# Nanobody variants against a DUF3010 family protein

The target was a DUF3010 family protein from Rhodobacterales: MRVCGCEISAREVRLAVVCLNDGGNIEILRLKTTRIELEDDTSDADLRSFLRALHEFSSENEIDTFVIKTRAKKGRMAGGAVSFKIEALIQLVEGCETRFVSPVALSHFAKKEVENYPEKMPVYMKNAFLSGAYVLTRG

Starting nanobody: QLQLVESGGGLVQAGGSMRLSCAASGSISYAKMGWHRQAPGKQRELVAAIHKESTSYDDSVKGRFTISRDNTKNTVYLQMNSLKVEDTAVYYCARLGFRSNRAFYWGQGTQVTVSS

Backbone model:
């Protein structure tokens, strides 16, 4: 099973593809593409291009599940409107399931259950990795 | 919602050949597609799957069946050769999960009957 943890920030999604190795440990796939940007969320062509990039990414990496951390829709800490367009585009990826996880659950998981992060993983990939690892370990 | 329509089934003598087609209502270029079959009184079983250029087959049909697709026509095919009476079933086209092989969308099915 391959799970892709997603971190949606501003106009991009960061993508961490995780799986279990032969020893049952969590690994992150080392990919050239780790982010996809939605340059103009008012452009039909850009929306189609973003979805096409997601379809190609999921097919190439054989992703069964995308995992998205929930964000507030209202209030001072709400996610930006572009981020919810990106979320919807991820949900439209055919052949893949989308799962949502709460920030509270991820915080607890990170503190209590993650002993080691993959070697040489960039810091900006940490949240996407945690989202994927959470779902991967819960089966 | 992706719609899948199978065609090409019918009656064929044992040892004969038949080609099934599955027309999709939308793009399948990045999809994993497959054929299932359901014999009378049995559960539906995966027979063949295709993702990009990679194919896989159930042991009972290896060497006899070939799955293929034409992405420009959004169509998946199942070429069935050396047909046996036990190949008699309703054949279903499906959109599959990449590693799970769980079907997300099904066609209505097409009957294949192999007579001795």
């Amino acid at each position: 099973m391959r799970v892709c943890g997603c971190e949606i920030s501003a106009r991009e999604v960061r993508l961490a593809v995780v799986c279990l190795n032969d020893g049952g440990n969590i690994e992150i796939l080392r990919l050239k593409t780790t982010r996809i940007e939605l340059e103009d969320d008012t452009s039909d062509a850009d929306l189609r291009s973003f979805l096409r990039a997601l379809h190609e990414f999921s097919s190439e990496n054989e992703i069964d599940t995308f995992v998205i951390k929930t964000r507030a829709k209202k209030g001072r800490m709400a996610g930006g409107a572009v981020s919810f367009k990106i979320e919807a585009l991820i949900q439209l990826v055919e052949g893949c399931e989308t799962r949502f996880v709460s920030p509270v659950a991820l915080s607890h998981f990170a503190k209590k259950e993650v002993e080691n992060y993959p070697e040489k993983m960039p810091v900006y990939m940490k949240n996407a990795f945690l989202s994927g690892a959470y779902v991967l370990t819960r089966g | 919602q992706l719609q899948l329509v199978e065609s090409g089934g019918g009656l064929v003598q044992a040892g004969g050949s038949m080609r099934l087609s599955c027309a999709a209502s939308g793009s399948i270029s990045y999809a994993k597609m497959g054929w299932h079959r359901q014999a009378p009184g049995k559960q539906r079983e995966l027979v063949a799957a295709i993702h990009k250029e990679s194919t896989s087959y159930d042991d009972s049909v290896k060497g006899r069946f070939t799955i293929s697709r034409d992405n420009t026509k959004n169509t998946v095919y199942l070429q069935m050769n050396s047909l046996k009476v036990e190949d008699t079933a309703v054949y279903y086209c499906a959109r599959l999960g990449f590693r799970s092989n769980r079907a997300f969308y099904w066609g209505q099915g097409t009957q294949v009957t192999v007579s001795s």

All structures and effects described here are computed predictions, unverified by experiment.

## The target helix and its flanking loops

The first design made the mutation Y30F in the nanobody's CDR1 (numbered sequentially along the chain). Y30 had no assignable contacts, since the starting nanobody could not be placed reliably on the target. Swapped in, Y30F was predicted to boost binding, and this design became the baseline. F30 lay against target helix residues R52, H55, E56 and S59, with a backbone hydrogen bond to S59. Removing the hydroxyl probably let the ring settle without burying a polar group.

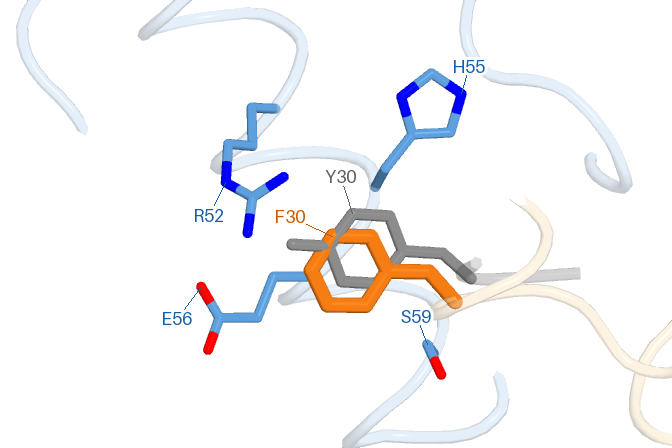
Y30F is shown with the old side chain in gray, the new one in orange, and target R52, H55, E56 and S59 in blue. Only one of the repeated predictions is pictured each time, with dashes for its possible hydrogen bonds; the discussion ignores those that don't recur across predictions.

R95T+F98Y altered CDR3, where R95 formed a salt bridge with target E94, and F98 touched target S58, S59 and E62 and made a backbone hydrogen bond to D64. Our model estimated that the pair greatly diminished binding. No reliable complex emerged. The lost charge or the added hydroxyl could have been responsible.

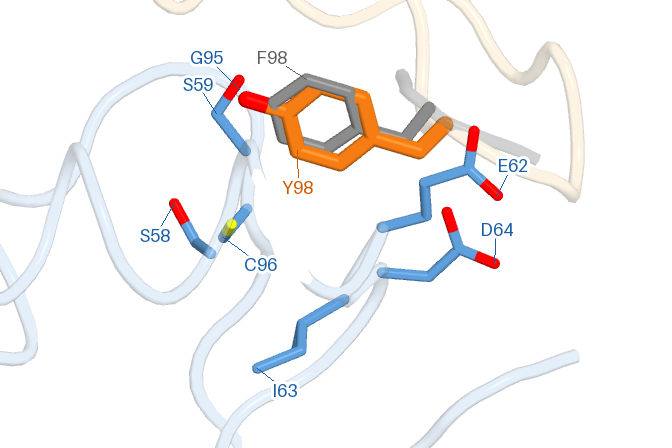
F98Y is shown with target S58, S59, E62, I63, D64, G95 and C96.

H51Q replaced a CDR2 histidine that touched target S59 and E62 and hydrogen-bonded to the S59 backbone. In the prediction, it appeared to compromise binding severely. The nanobody's position became uncertain, suggesting that a flexible amide could not reproduce the ring's geometry.

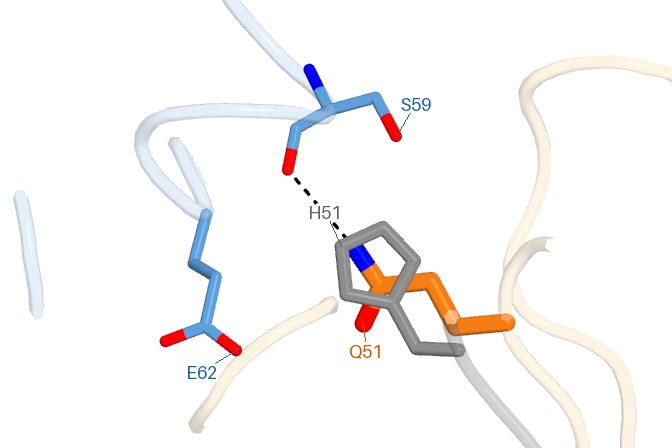
H51Q is shown beside target S59 and E62.

S29E+A103P changed a CDR1 and a CDR3 residue, neither in steady contact with the target. Introduced into the baseline, the pair boosted predicted binding greatly, and both mutations were carried forward. E29 formed a salt bridge with target R52, and framework Q1 gained a backbone hydrogen bond to target E94, while P103 made no lasting contact. The charge pair was a plausible cause, but proline may also have stiffened CDR3, and the two were not tested apart.

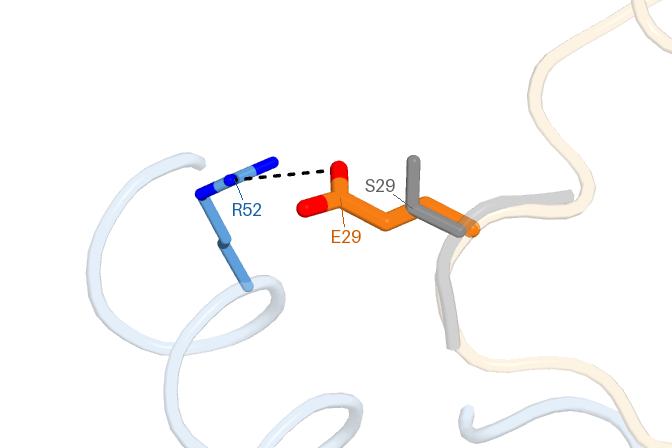
S29E is shown beside target R52.

## CDR3 and the target loops around D64 and G95

F98L removed a ring that now rested against target S58, S59, E62, I63 and C96, at a position with a backbone hydrogen bond to D64. Our model estimated that it sharply diminished binding. No dependable binding mode remained, perhaps because leucine was too small to span the helix and adjoining loops.

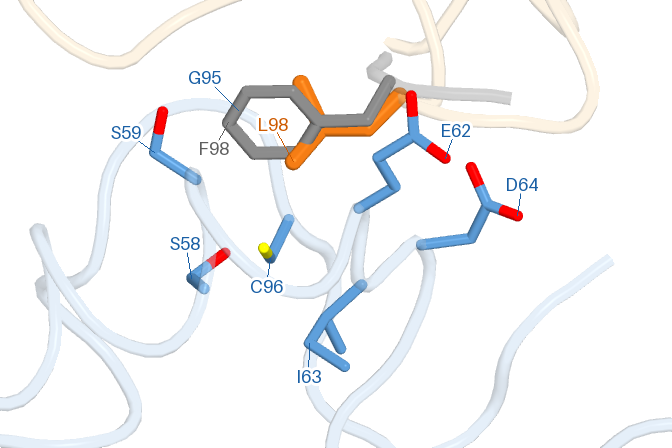
F98L is shown with target S58, S59, E62, I63, D64, G95 and C96.

R99D+S100K changed two residues with backbone hydrogen bonds to target D64. R99 also formed a salt bridge with target E62 and lay against the like-charged target R2. The pair appeared roughly neutral for computed binding and was not kept. D99 retained the backbone bond and touched target M1, while K100 had no stable partner. Binder F98 shifted from target S58, S59 and C96 toward D64. Relief of the repulsion from R2 may have offset the lost salt bridge.

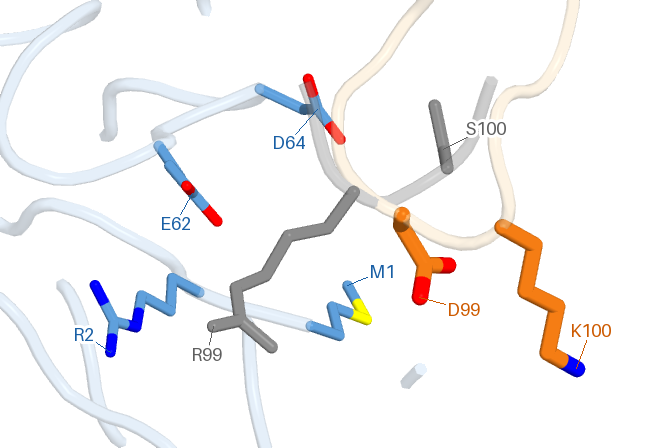
R99D+S100K is shown with target M1, R2, E62 and D64.

G97L+F104L replaced a glycine that grazed target D64 and G95 and a phenylalanine that covered target G95 and C96. Placed in the baseline, the pair was predicted to impair binding severely. L97 pressed on D64, and L104 reached only G95. Binder R95 and R99 gained contacts, but F98 left target C96 and Y105 lost its hydrogen bond to target E94. Redistributing bulk may have unseated the loop.

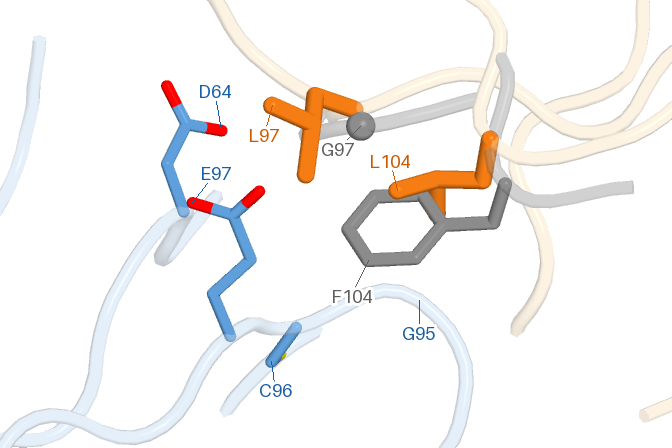
G97L+F104L is shown with target D64, G95, C96 and E97.

G97N changed only that glycine, at the edge of target D64 and G95. Our model estimated that it diminished binding. N97 leaned on D64 and hydrogen-bonded to the G95 backbone, while binder F98 lost target C96. Glycine's small size or backbone freedom was probably worth more than the added contacts.

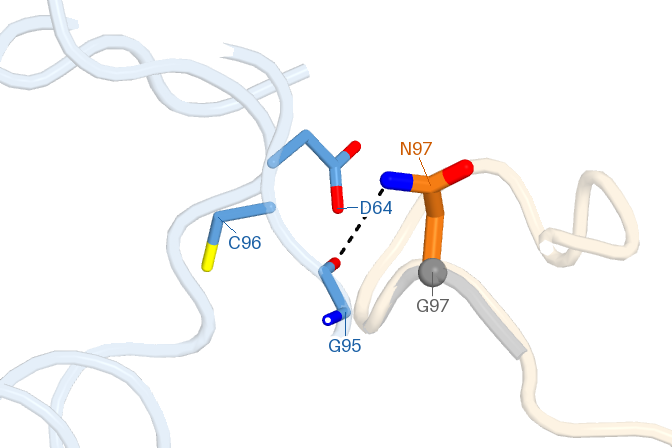
G97N is shown beside target D64, G95 and C96.

## Contacts around target S59 and the E94–C96 loop

H51Q was tried again on the updated baseline, where H51 touched target S59 and hydrogen-bonded to both its backbone and side chain. It appeared to compromise modelled binding heavily. Once more the complex was poorly defined, consistent with a need for histidine's particular arrangement of hydrogen-bonding atoms.

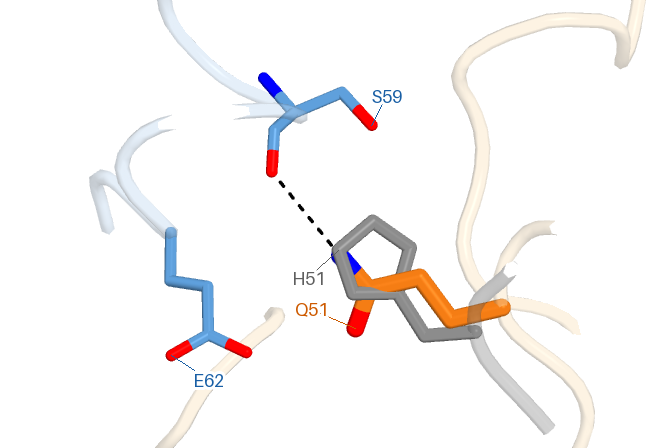
H51Q is shown with target S59 and E62.

R95H+F104N altered the CDR3 residues lying on target E94 and on G95 and C96, respectively. Swapped into the baseline, the pair impaired predicted binding. H95 only brushed E94 and G95, and N104 kept just G95. Binder F98 lost target C96, and S100 lost its backbone bond to target D64. The shorter side chains likely covered the loop less well, though their effects could not be separated.

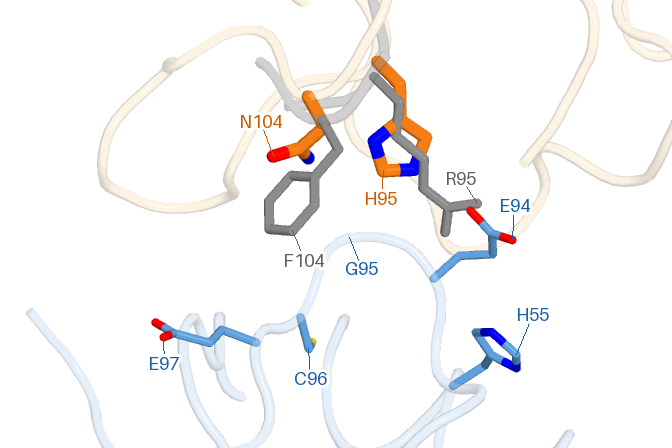
R95H+F104N is shown with target H55, E94, G95, C96 and E97.

F30S removed the CDR1 ring lying across target R52, H55, E56 and S59. Our model estimated a large loss of binding. S30 kept only the backbone hydrogen bond to S59, which implied that the ring's packing supplied much of this position's value.

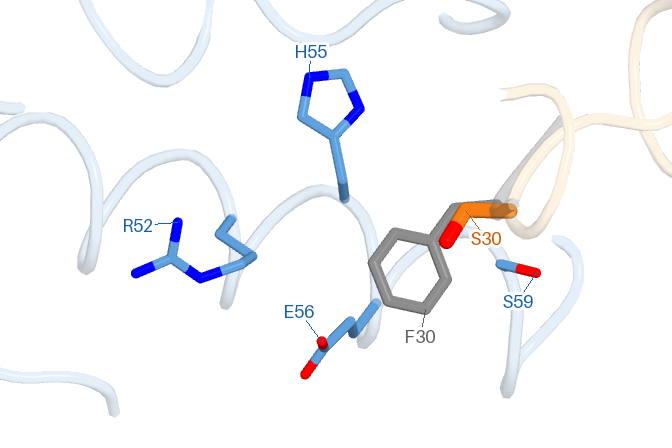
F30S is shown with target R52, H55, E56 and S59.

H51S+F104M replaced the histidine bonded to target S59 and the ring over target G95 and C96. By computation, the pair appeared to weaken binding greatly. The nanobody had no well-defined placement. The H51Q results made the lost histidine a likely contributor, but methionine's share was unknown.

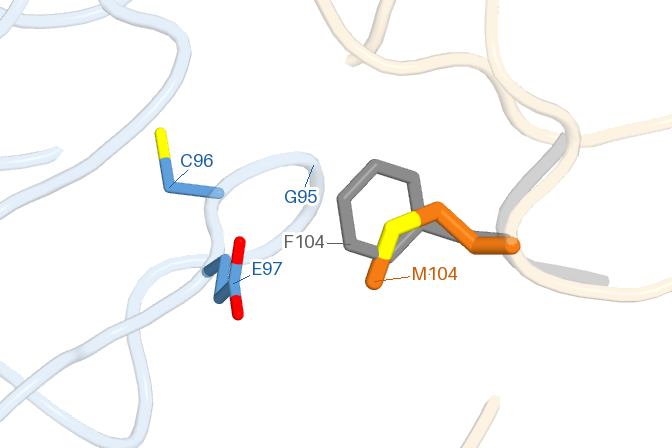
F104M is shown beside target G95, C96 and E97.

F104S changed that CDR3 ring over target G95 and C96 on its own. Introduced into the baseline, it was expected to impair binding. S104 scarcely reached G95, binder Q1 lost its bond to target E94, and F98 lost target C96. A broad, flat side chain probably suited the backbone exposed at the target's glycine.

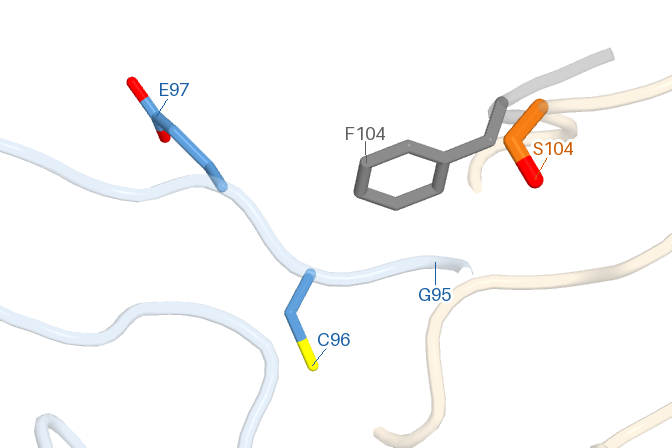
F104S is shown beside target G95, C96 and E97.

## The helix face and the CDR3 footprint

F30W enlarged the ring that sat on target R52, H55, E56 and S59. Our model estimated that it diminished binding sharply. No trustworthy arrangement was found. Together with the tyrosine and serine variants, this suggested a site that needed a ring but had little tolerance for extra bulk or polarity.

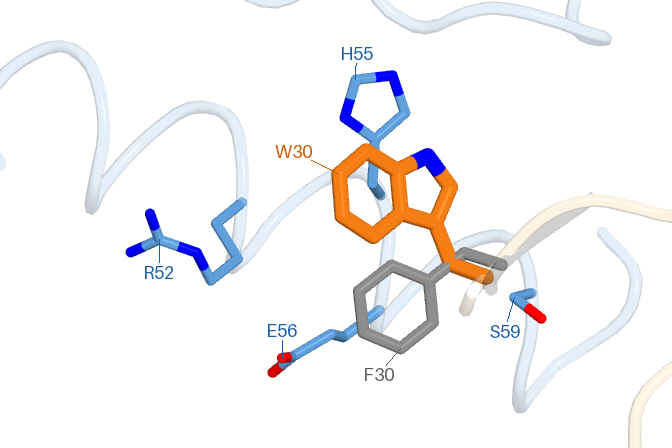
F30W is shown with target R52, H55, E56 and S59.

F98R put a charge in place of the ring nestled among target S58, S59, E62, I63 and C96. It appeared to compromise predicted binding severely. The model could not settle on a complex. Although target E62 and D64 were acidic and nearby, the site apparently preferred a nonpolar aromatic group.

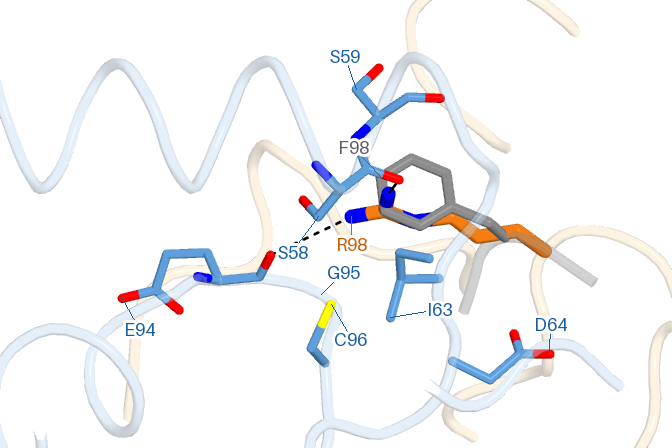
F98R is shown with target S58, S59, I63, D64, E94, G95 and C96.

G97A+Y105I changed the glycine skirting target D64 and G95 and the tyrosine hydrogen-bonded to target E94. Added to the baseline, the pair greatly impaired computed binding. A97 only grazed D64, and I105 made no persistent contact. Binder Q1 and S100 lost their backbone bonds, and F98 lost target C96. The missing hydroxyl, a less accommodating loop, or both could explain the decline.

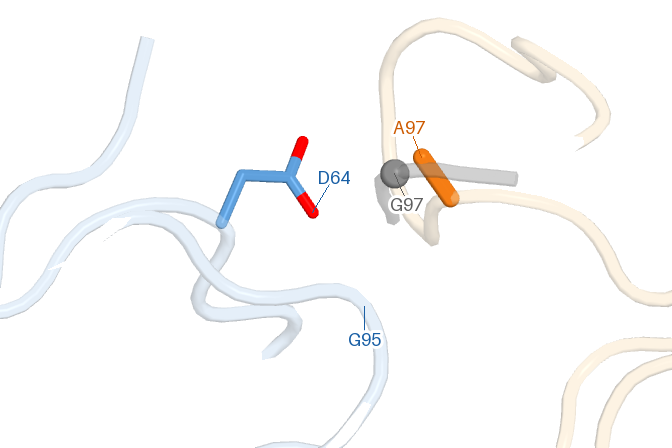
G97A is shown beside target D64 and G95.

## What the target wants from a binder

The best design overall was Y30F+S29E+A103P, predicted to bind far better than the start, with moderate confidence in its interface.

Its sequence was: QLQLVESGGGLVQAGGSMRLSCAASGSIEFAKMGWHRQAPGKQRELVAAIHKESTSYDDSVKGRFTISRDNTKNTVYLQMNSLKVEDTAVYYCARLGFRSNRPFYWGQGTQVTVSS

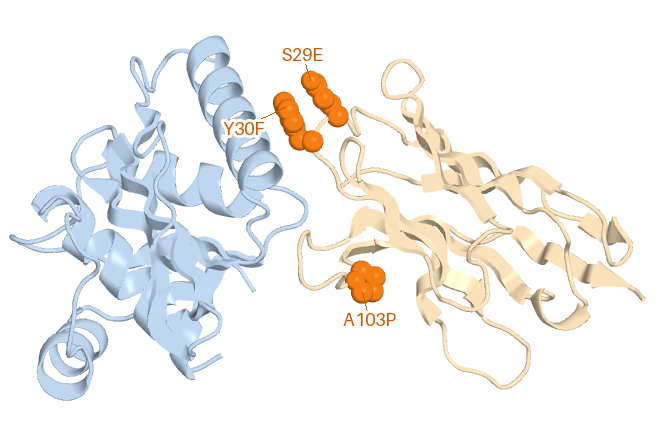
The whole complex is shown with the target in pale blue, the binder in pale orange, and the side chains that differ from the start as orange spheres.

The predictions favored phenylalanine at binder position 30 on the target helix, at 98 between helix and loops, and at 104 over target G95 and C96. They also favored histidine at 51 for hydrogen bonding to target S59, and glycine at 97. Around this core, binder E29 paired with target R52, binder K52 with target E60, and binder R95 and Y105 met target E94. Support for these was weaker: E29 arrived together with P103, K52 was never varied, and R95 and Y105 were changed only alongside other mutations.

Binder positions 99 and 100, which held target D64 through backbone bonds, tolerated the one pair of charge changes tried. The predictions argued against resizing the three phenylalanines or making them polar, replacing H51, or adding a side chain at 97, even one that made new contacts.